Side-chain substitutions in a minibinder against a four helix bundle protein

The target is a four helix bundle protein from the Bacteroidota/Chlorobiota group, and the sequence used here may be just one domain of it.

Target sequence: MPMNDLEKRLFDFAVRTIKYLRTLPDSTEIKVITYQLIKSSTSSGANYEESQTGSSKADFTNKVRISLREMRESNYWLRIIKAIDNQDNPELNYLIQESKELKLILGSIVQKSRT

The site is mostly helical and brings together residues from both ends and the middle of the target chain. The binder has 80 residues.

Starting binder sequence: DPNFKSFNELYNGSAEVRAAFAKLTALLRREPDDMLTVPIDGEDGGGYIPIPQDPADVGFARELKDAADEFFAALKRAEQ

Computed backbone of the complex, before any changes:
């Protein structure tokens, strides 16, 4: 089965986030943020994939809600990085925008699955 | 629910869902930086309401809300 657009975007978001984080300085606060952001960005996609393998509406809804929560957390950590860094970074701006879009899309899916 | 379909199933099975998803995505990418978004559902946080911070953005906020409503409606139609 080919990966649909949402699955591909979630996967690509996680990969691009990890690659971006590798470029950041090796300070204590950045290490903590990096650890949390790698976890949330990869977990969002993983939970979305898990949601597609369940056999019930409740299981699907729960997994997509987790995916949504992890994407919201990812957006938050990326915004923290931007606030720490006083320079515009095109990749960081892209990731902030992509995570904003992805959380809104996941939110719509959660909202629909609850009705 | 015997009629439940996951998003992947609805997306793969409905050209209408794919078109509405593409339209919503295109609008989200054009969203002004100063647009405030507020989650619709406080319990699970399932969606958002774009709130323009500038009168010039009111038209865009309406477009975005309409596209989101269209996406939601397409999902419901595809599930039946």
């Amino acid at each position: 089965m080919p990966m649909n657009d949402l699955e591909k975007r979630l996967f690509d978001f996680a990969v691009r986030t990890i690659k971006y984080l590798r470029t950041l300085p090796d300070s204590t606060e950045i290490k903590v943020i990096t650890y949390q952001l790698i976890k949330s960005s990869t977990s969002s996609g993983a939970n979305y994939e898990e949601s597609q393998t369940g056999s019930s509406k409740a299981d699907f809804t729960n997994k997509v809600r987790i995916s949504l929560r992890e994407m919201r957390e990812s957006n938050y950590w990326l915004r923290i990085i931007k606030a720490i860094d006083n320079q515009d970074n095109p990749e960081l701006n892209y990731l902030i925008q992509e995570s904003k879009e992805l959380k809104l899309i996941l939110g719509s899916i959660v909202q629909k699955s609850r009705t | 629910d015997p009629n439940f379909k996951s998003f992947n199933e609805l997306y793969n099975g409905s050209a209408e869902v794919r078109a509405a998803f593409a339209k919503l995505t295109a609008l989200l990418r054009r969203e002004p930086d100063d647009m405030l978004t507020v989650p619709i559902d406080g319990e699970d946080g399932g969606g958002y309401i774009p709130i323009p911070q500038d009168p010039a953005d009111v038209g865009f906020a309406r477009e975005l809300k309409d596209a989101a409503d269209e996406f939601f409606a397409a999902l419901k139609r595809a599930e039946q």

All structures and rankings here come from computed predictions, with no affinity measured. Each variant is made from the baseline, meaning the best design so far, and compared with it. Its substitutions carry forward only if it becomes the new baseline. Substituted residues are always the binder's, and their partners are marked as the target's.

1. Phe21→Tyr adds a hydroxyl to a ring in helix 2 that rests against target Asp5 and Ile105. The variant ranks far better and becomes the baseline. Tyr21 keeps those contacts, reaches target Leu6 and hydrogen bonds to target Asp5 and Arg9. Although some hydrogen bonds disappear elsewhere, a ring with a polar tip seems well suited to this boundary between hydrophobic and charged surface.

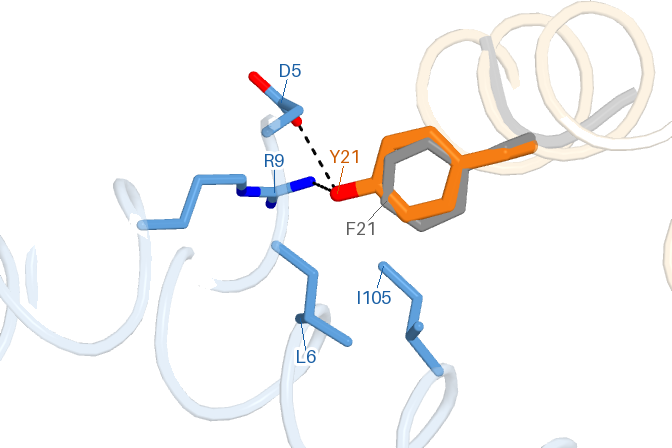
Phe21→Tyr, with the old side chain in gray, the new one in orange, and target Asp5, Leu6, Arg9 and Ile105 in blue. Each close-up shows one of several predicted models, with close polar atoms joined by dashes; a bond that most other predictions lack is treated as absent in the text.

2. Tyr21→Ser removes that ring from target Asp5, Leu6, Arg9 and Ile105, while Phe71→Tyr alters a helix 3 contact with target Ser108 and Ile109. This pair scores far below the baseline. The binder can no longer be placed reliably, so its new contacts are unknown. Lost packing at 21, a poorly accommodated hydroxyl at 71, or both could be responsible.

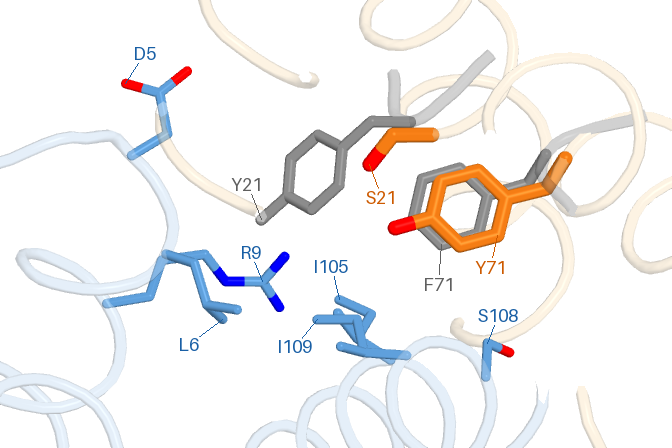
Tyr21→Ser and Phe71→Tyr with target Asp5, Leu6, Arg9, Ile105, Ser108 and Ile109.

3. Phe7→Trp enlarges a helix 1 ring lying on target Leu6 and Ile109. Alongside it, Leu28→Gly deletes a helix 2 side chain that covers target Glu101, Leu104 and Ile105. The result is a far poorer predicted binder, with no dependable binding geometry. Tryptophan may crowd its site, and glycine both removes packing and tends to destabilize helices.

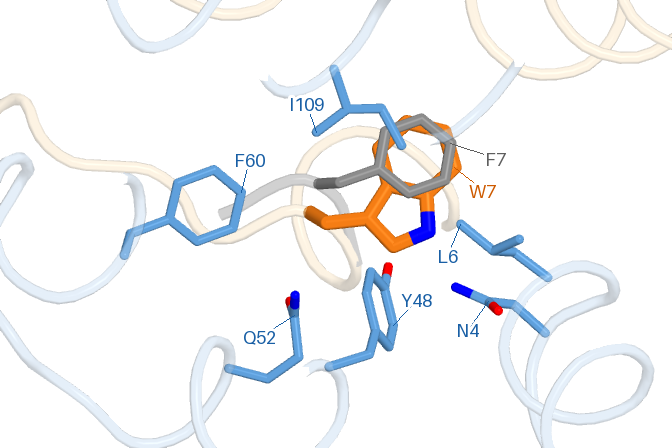
Phe7→Trp, laid onto the earlier design's pose, with target Asn4, Leu6, Tyr48, Gln52, Phe60 and Ile109.

4. Thr37→Ile changes a strand 1 residue that leans on target Leu104. The ranking is about the same, so the baseline stays. Isoleucine touches the same leucine, suggesting that either beta-branched side chain is sufficient.

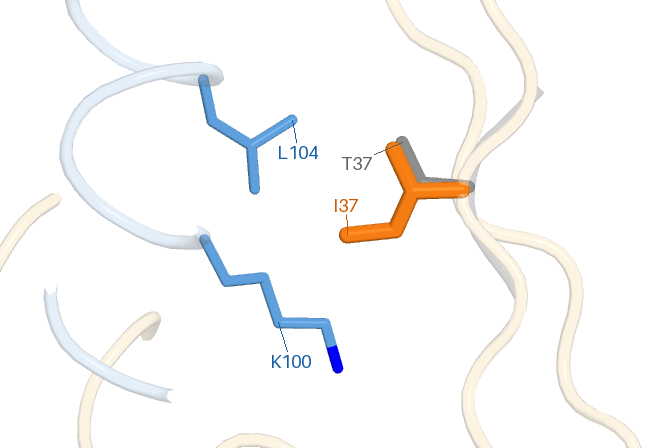
Thr37→Ile beside target Lys100 and Leu104.

5. Thr25→Ser trims a helix 2 residue hydrogen bonded to target Arg9, and Phe72→Val shrinks a helix 3 contact with target Gln111 and Lys112. The variant ranks better, and both substitutions carry forward. Ser25 keeps the hydrogen bond, while Val72 sits against target Ser108 and Lys112. A compact side chain may fit the target helix more easily, but neither change is tested alone.

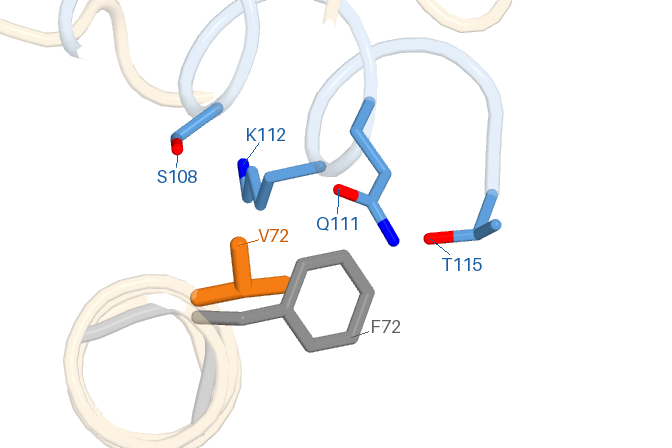
Phe72→Val with target Ser108, Gln111, Lys112 and Thr115.

6. Phe4→Trp enlarges a loop residue lying over target Ser56, Lys57 and Phe60. With it, Arg29→His replaces a helix 2 residue that forms a salt bridge to target Glu101 but sits near the like-charged target Arg9. The pair scores about level with the baseline and is not kept. Trp4 also reaches target Ser55, whereas His29 only grazes target Gln97 and Glu101. Extra packing and reduced repulsion may offset the lost salt bridge.

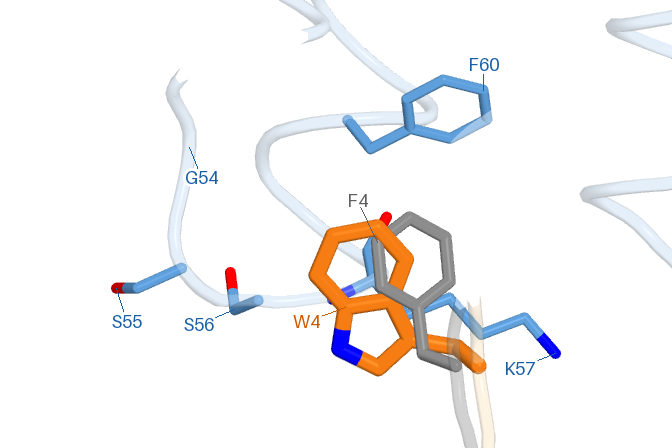
Phe4→Trp with target Gly54, Ser55, Ser56, Lys57 and Phe60.

7. Ser6→Thr adds a methyl to a loop residue that hydrogen bonds to target Gln52 and touches target Phe60. Leu75→Met changes a helix 3 contact with target Lys112. This variant is expected to be a stronger binder and becomes the baseline. Thr6 preserves serine's contacts, and Met75 now spans target Ile109 and Lys112. Methionine's flexible reach is a plausible reason, though threonine may contribute too.

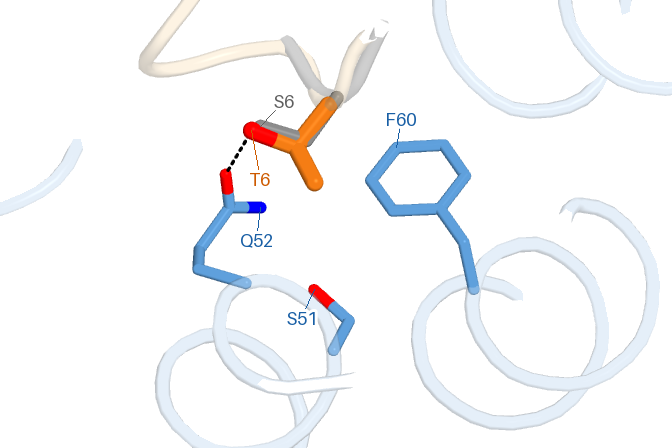
Ser6→Thr near target Ser51, Gln52 and Phe60.

8. Val72→Leu and Lys76→Trp both lie in helix 3, where the valine touches target Ser108 and Lys112 and the lysine hydrogen bonds to target Thr115. Predicted binding is essentially unchanged, and neither is retained. Leu72 contacts target Gln111 and Lys112, while Trp76 merely brushes that lysine. The hydrogen bond from position 76 appears dispensable in this pairing.

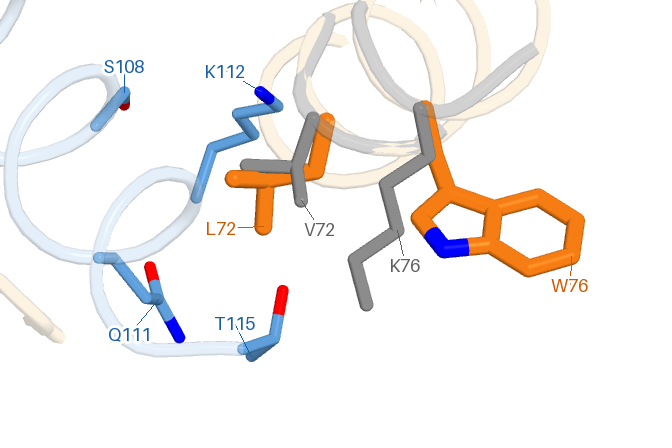
Val72→Leu and Lys76→Trp with target Ser108, Gln111, Lys112 and Thr115.

9. Glu79→Lys reverses the charge of a helix 3 residue that forms a salt bridge with target Lys112. The variant ranks worse. Lys79 finds no lasting partner, and binder Lys76 loses its hydrogen bond to target Thr115. Turning an attraction into a possible repulsion is the likely cost.

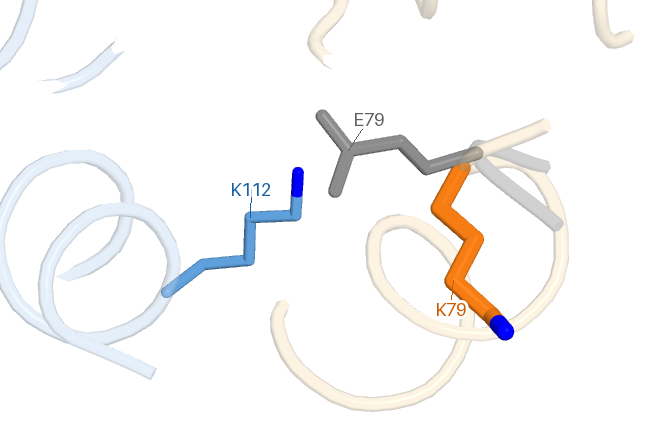
Glu79→Lys and target Lys112.

10. Asn8→Thr alters a helix 1 side chain that hydrogen bonds to target Asn4, Glu7 and Tyr48. Gly46→Gln adds a side chain where a loop skims target residues including Gly107, Ser108 and Gln111. Together they give a poorer predicted binder. Thr8 trades the bond to target Tyr48 for one to target Gln52, and Gln46 bonds to target Arg114. These contacts do not readily explain the decline, though the loop may need glycine's flexibility.

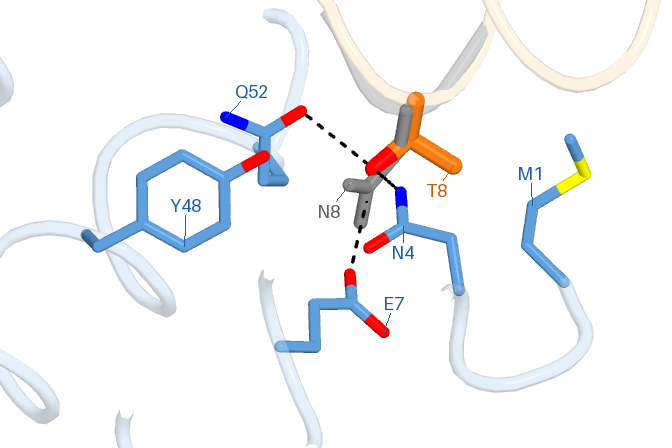
Asn8→Thr among target Met1, Asn4, Glu7, Tyr48 and Gln52.

11. Phe4→Ser takes the ring away from target Ser56, Lys57 and Phe60, and Leu28→Ala shortens the side chain on target Glu101, Leu104 and Ile105. This scores below the baseline. Ser4 retains only a faint contact with target Lys57. Ala28 keeps its backbone hydrogen bond to target Gln97 and still touches target Glu101, but reaches neither hydrophobic partner. Lost packing at either position could account for the drop, even though binder Leu24 and Leu64 now meet target Leu104.

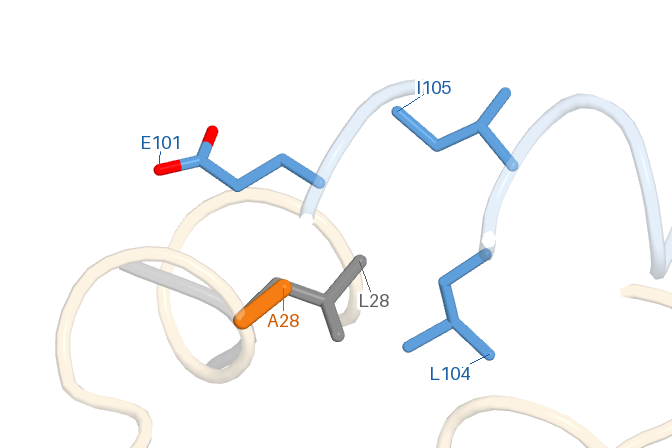
Leu28→Ala facing target Glu101, Leu104 and Ile105.

12. Ile40→Glu puts a charge on a loop residue with no consistent target contact, and Tyr48→Phe removes the hydroxyl from a binder strand 2 ring on target Leu104. The variant is a better predicted binder, so both enter the baseline. Phe48 stays on that leucine, Glu40 just reaches target Gln111, and binder Val72 gains contact with the same glutamine. A less polar ring may suit the leucine, but such small contact changes leave the cause uncertain.

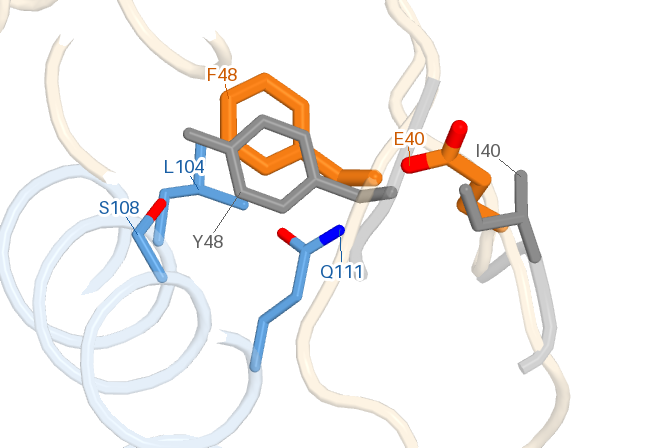
Tyr48→Phe and Ile40→Glu with target Leu104, Ser108 and Gln111.

13. Glu31→Asp shortens a loop residue salt bridged to target Lys100, while Phe71→Leu replaces the ring on target Ser108 and Ile109. The pair is expected to be a weaker binder. Asp31 holds target Lys100 through a backbone hydrogen bond instead, and Leu71 loses target Ile109. Shorter reach at either site may be the problem, despite a new salt bridge from binder Asp34 to target Lys103.

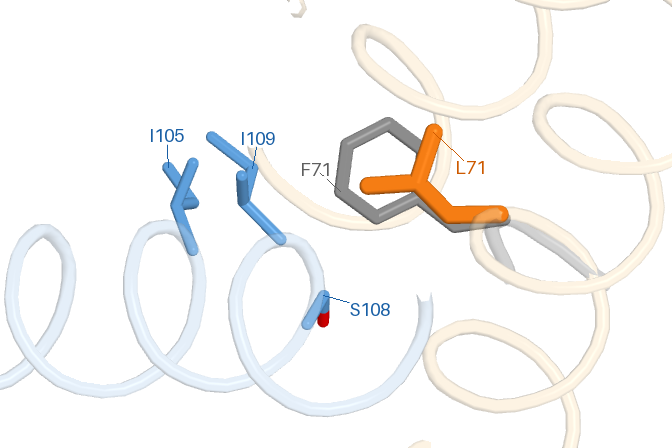
Phe71→Leu with target Ile105, Ser108 and Ile109.

14. Asp1→Arg changes the binder's first residue, which lightly touches target Lys57. Tyr21→Gln replaces the ring that lies on target Asp5, Leu6 and Ile105 and now hydrogen bonds to the aspartate and the leucine's backbone. The variant ranks worse. Arg1 has no stable contact, and Gln21 keeps the bond to target Asp5 without the packing. This suggests that a polar tip alone is not enough at 21, although Arg1 could share the blame.

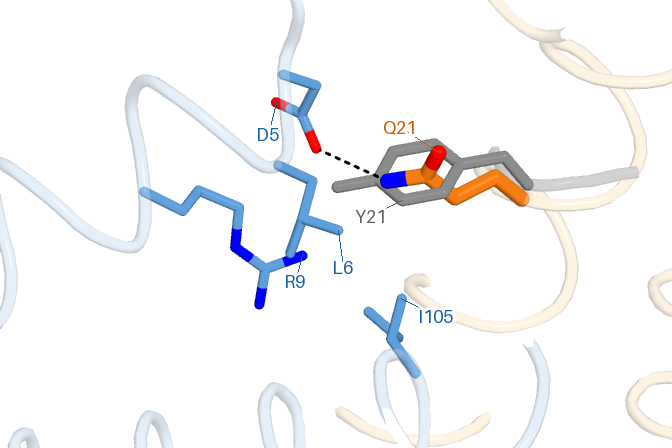
Tyr21→Gln with target Asp5, Leu6, Arg9 and Ile105.

15. Asp41→Asn neutralizes a loop residue that, in this baseline, only skims target Gln111. The ranking hardly moves, and Asp41 stays. Asn41 makes a similarly marginal contact with target Arg114, so the charge here seems to matter little.

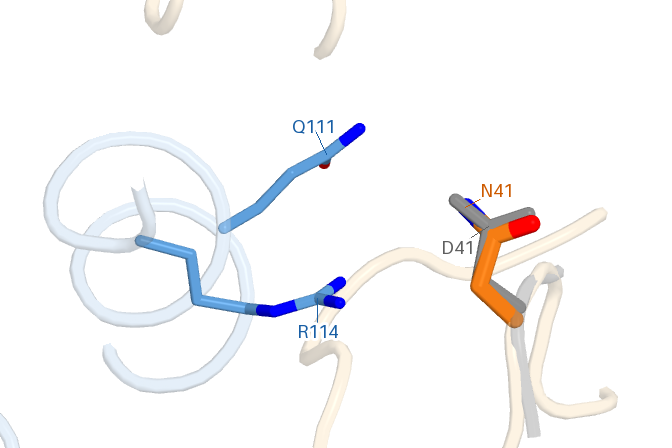
Asp41→Asn near target Gln111 and Arg114.

16. Phe7→Leu replaces the ring now nestled among target Leu6, Phe60 and Ile109, and Gly47→Gln enlarges a loop residue that brushes target Gly107 and Gln111. The variant scores far below the baseline. Leu7 keeps target Ile109 and picks up target Tyr48 and Gln52, but loses the other two partners. Gln47 lies against target Gln111 and hydrogen bonds to it. Poorer filling of the hydrophobic site, strain in the loop, or both may outweigh the new contacts.

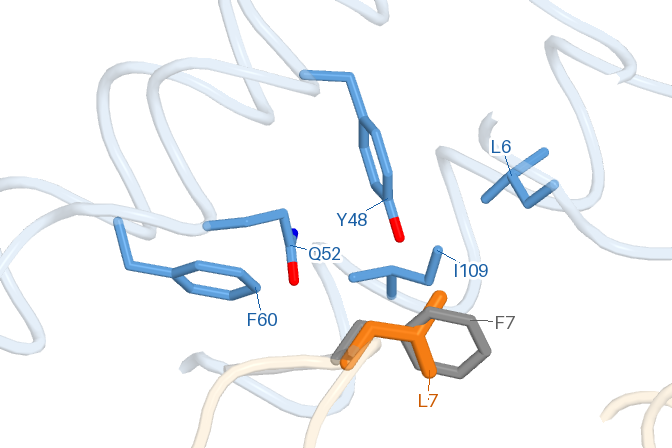
Phe7→Leu among target Leu6, Tyr48, Gln52, Phe60 and Ile109.

17. Thr6→Ser restores the starting residue beside target Gln52 and Phe60, while Val72→Ile extends the side chain on target Ser108, Gln111 and Lys112. This ranks about the same, leaving the baseline in place. Both positions keep their contacts. The tolerance for serine hints that Met75 mattered more in variant 7, without proving it.

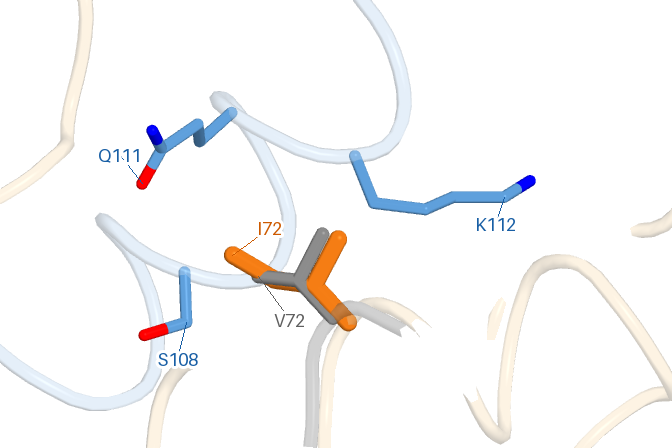
Val72→Ile with target Ser108, Gln111 and Lys112.

18. Leu28→Arg brings a charge to the position covering target Glu101, Leu104 and Ile105, and Phe48→Val removes the ring on that same leucine. The design is expected to be a far weaker binder. Arg28 lies along target Lys100 and Glu101, Val48 scarcely reaches target Leu104, and binder Thr37 loses it too. Disrupted packing around this leucine is a likely cause, which a new contact from binder Leu64 apparently cannot repair.

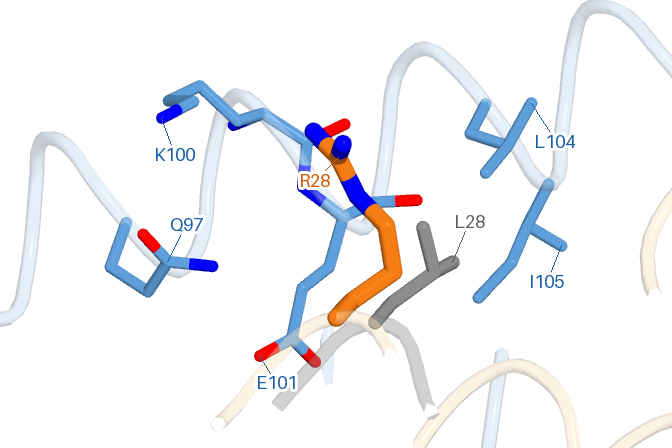
Leu28→Arg with target Gln97, Lys100, Glu101, Leu104 and Ile105.

19. Asp1→Gln neutralizes the side chain grazing target Lys57, and Thr37→Ile again changes the strand contact with target Leu104. The variant scores on a par with the baseline and is not kept. Both residues touch what their predecessors did, in line with the tolerance at 37 seen in variant 4.

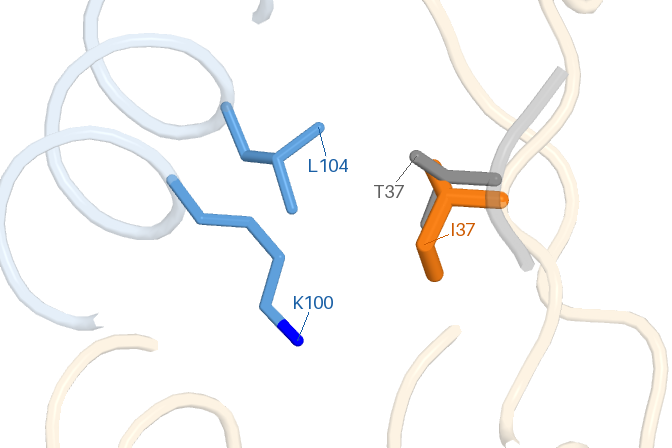
Thr37→Ile with target Lys100 and Leu104.

The best design overall is variant 12, which carries Ser6→Thr, Phe21→Tyr, Thr25→Ser, Ile40→Glu, Tyr48→Phe, Phe72→Val and Leu75→Met. It ranks far better than the start, and its interface is predicted with confidence.

Final binder sequence: DPNFKTFNELYNGSAEVRAAYAKLSALLRREPDDMLTVPEDGEDGGGFIPIPQDPADVGFARELKDAADEFVAAMKRAEQ

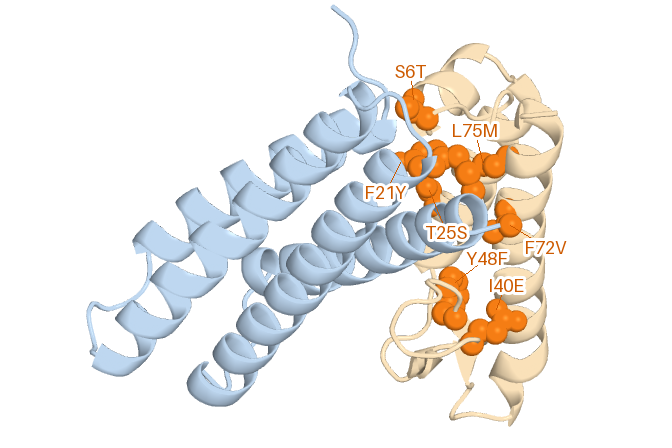
The final complex, with the target in pale blue, the binder in pale orange, and side chains that differ from the start as orange spheres.

For this target, the predictions favor covering the hydrophobic target residues Leu6, Phe60, Leu104, Ile105 and Ile109 while pairing with the polar groups around them. The clearest evidence, from single substitutions, supports tyrosine at binder position 21, where it combines packing with hydrogen bonding, and glutamate at 79, opposite target Lys112. Paired substitutions point less directly to binder Phe7, Leu28, Phe48 and Phe71 as the main hydrophobic contacts, helped by a flexible Met75. The favored designs also have small hydroxyl side chains at 6 and 25, an aliphatic one at 72, the hydrogen bonding of Asn8, and Glu31 reaching target Lys100.

Binder positions 1, 37 and 41 appear tolerant. The predictions disfavor a positive charge at 79, as well as variants that remove the ring at 21, swap out Phe7 or Phe71, shrink or charge Leu28, put valine at 48, or replace the loop glycines at 46 and 47 with glutamine. Where packing or loop flexibility is given up, an added hydrogen bond should not be expected to compensate.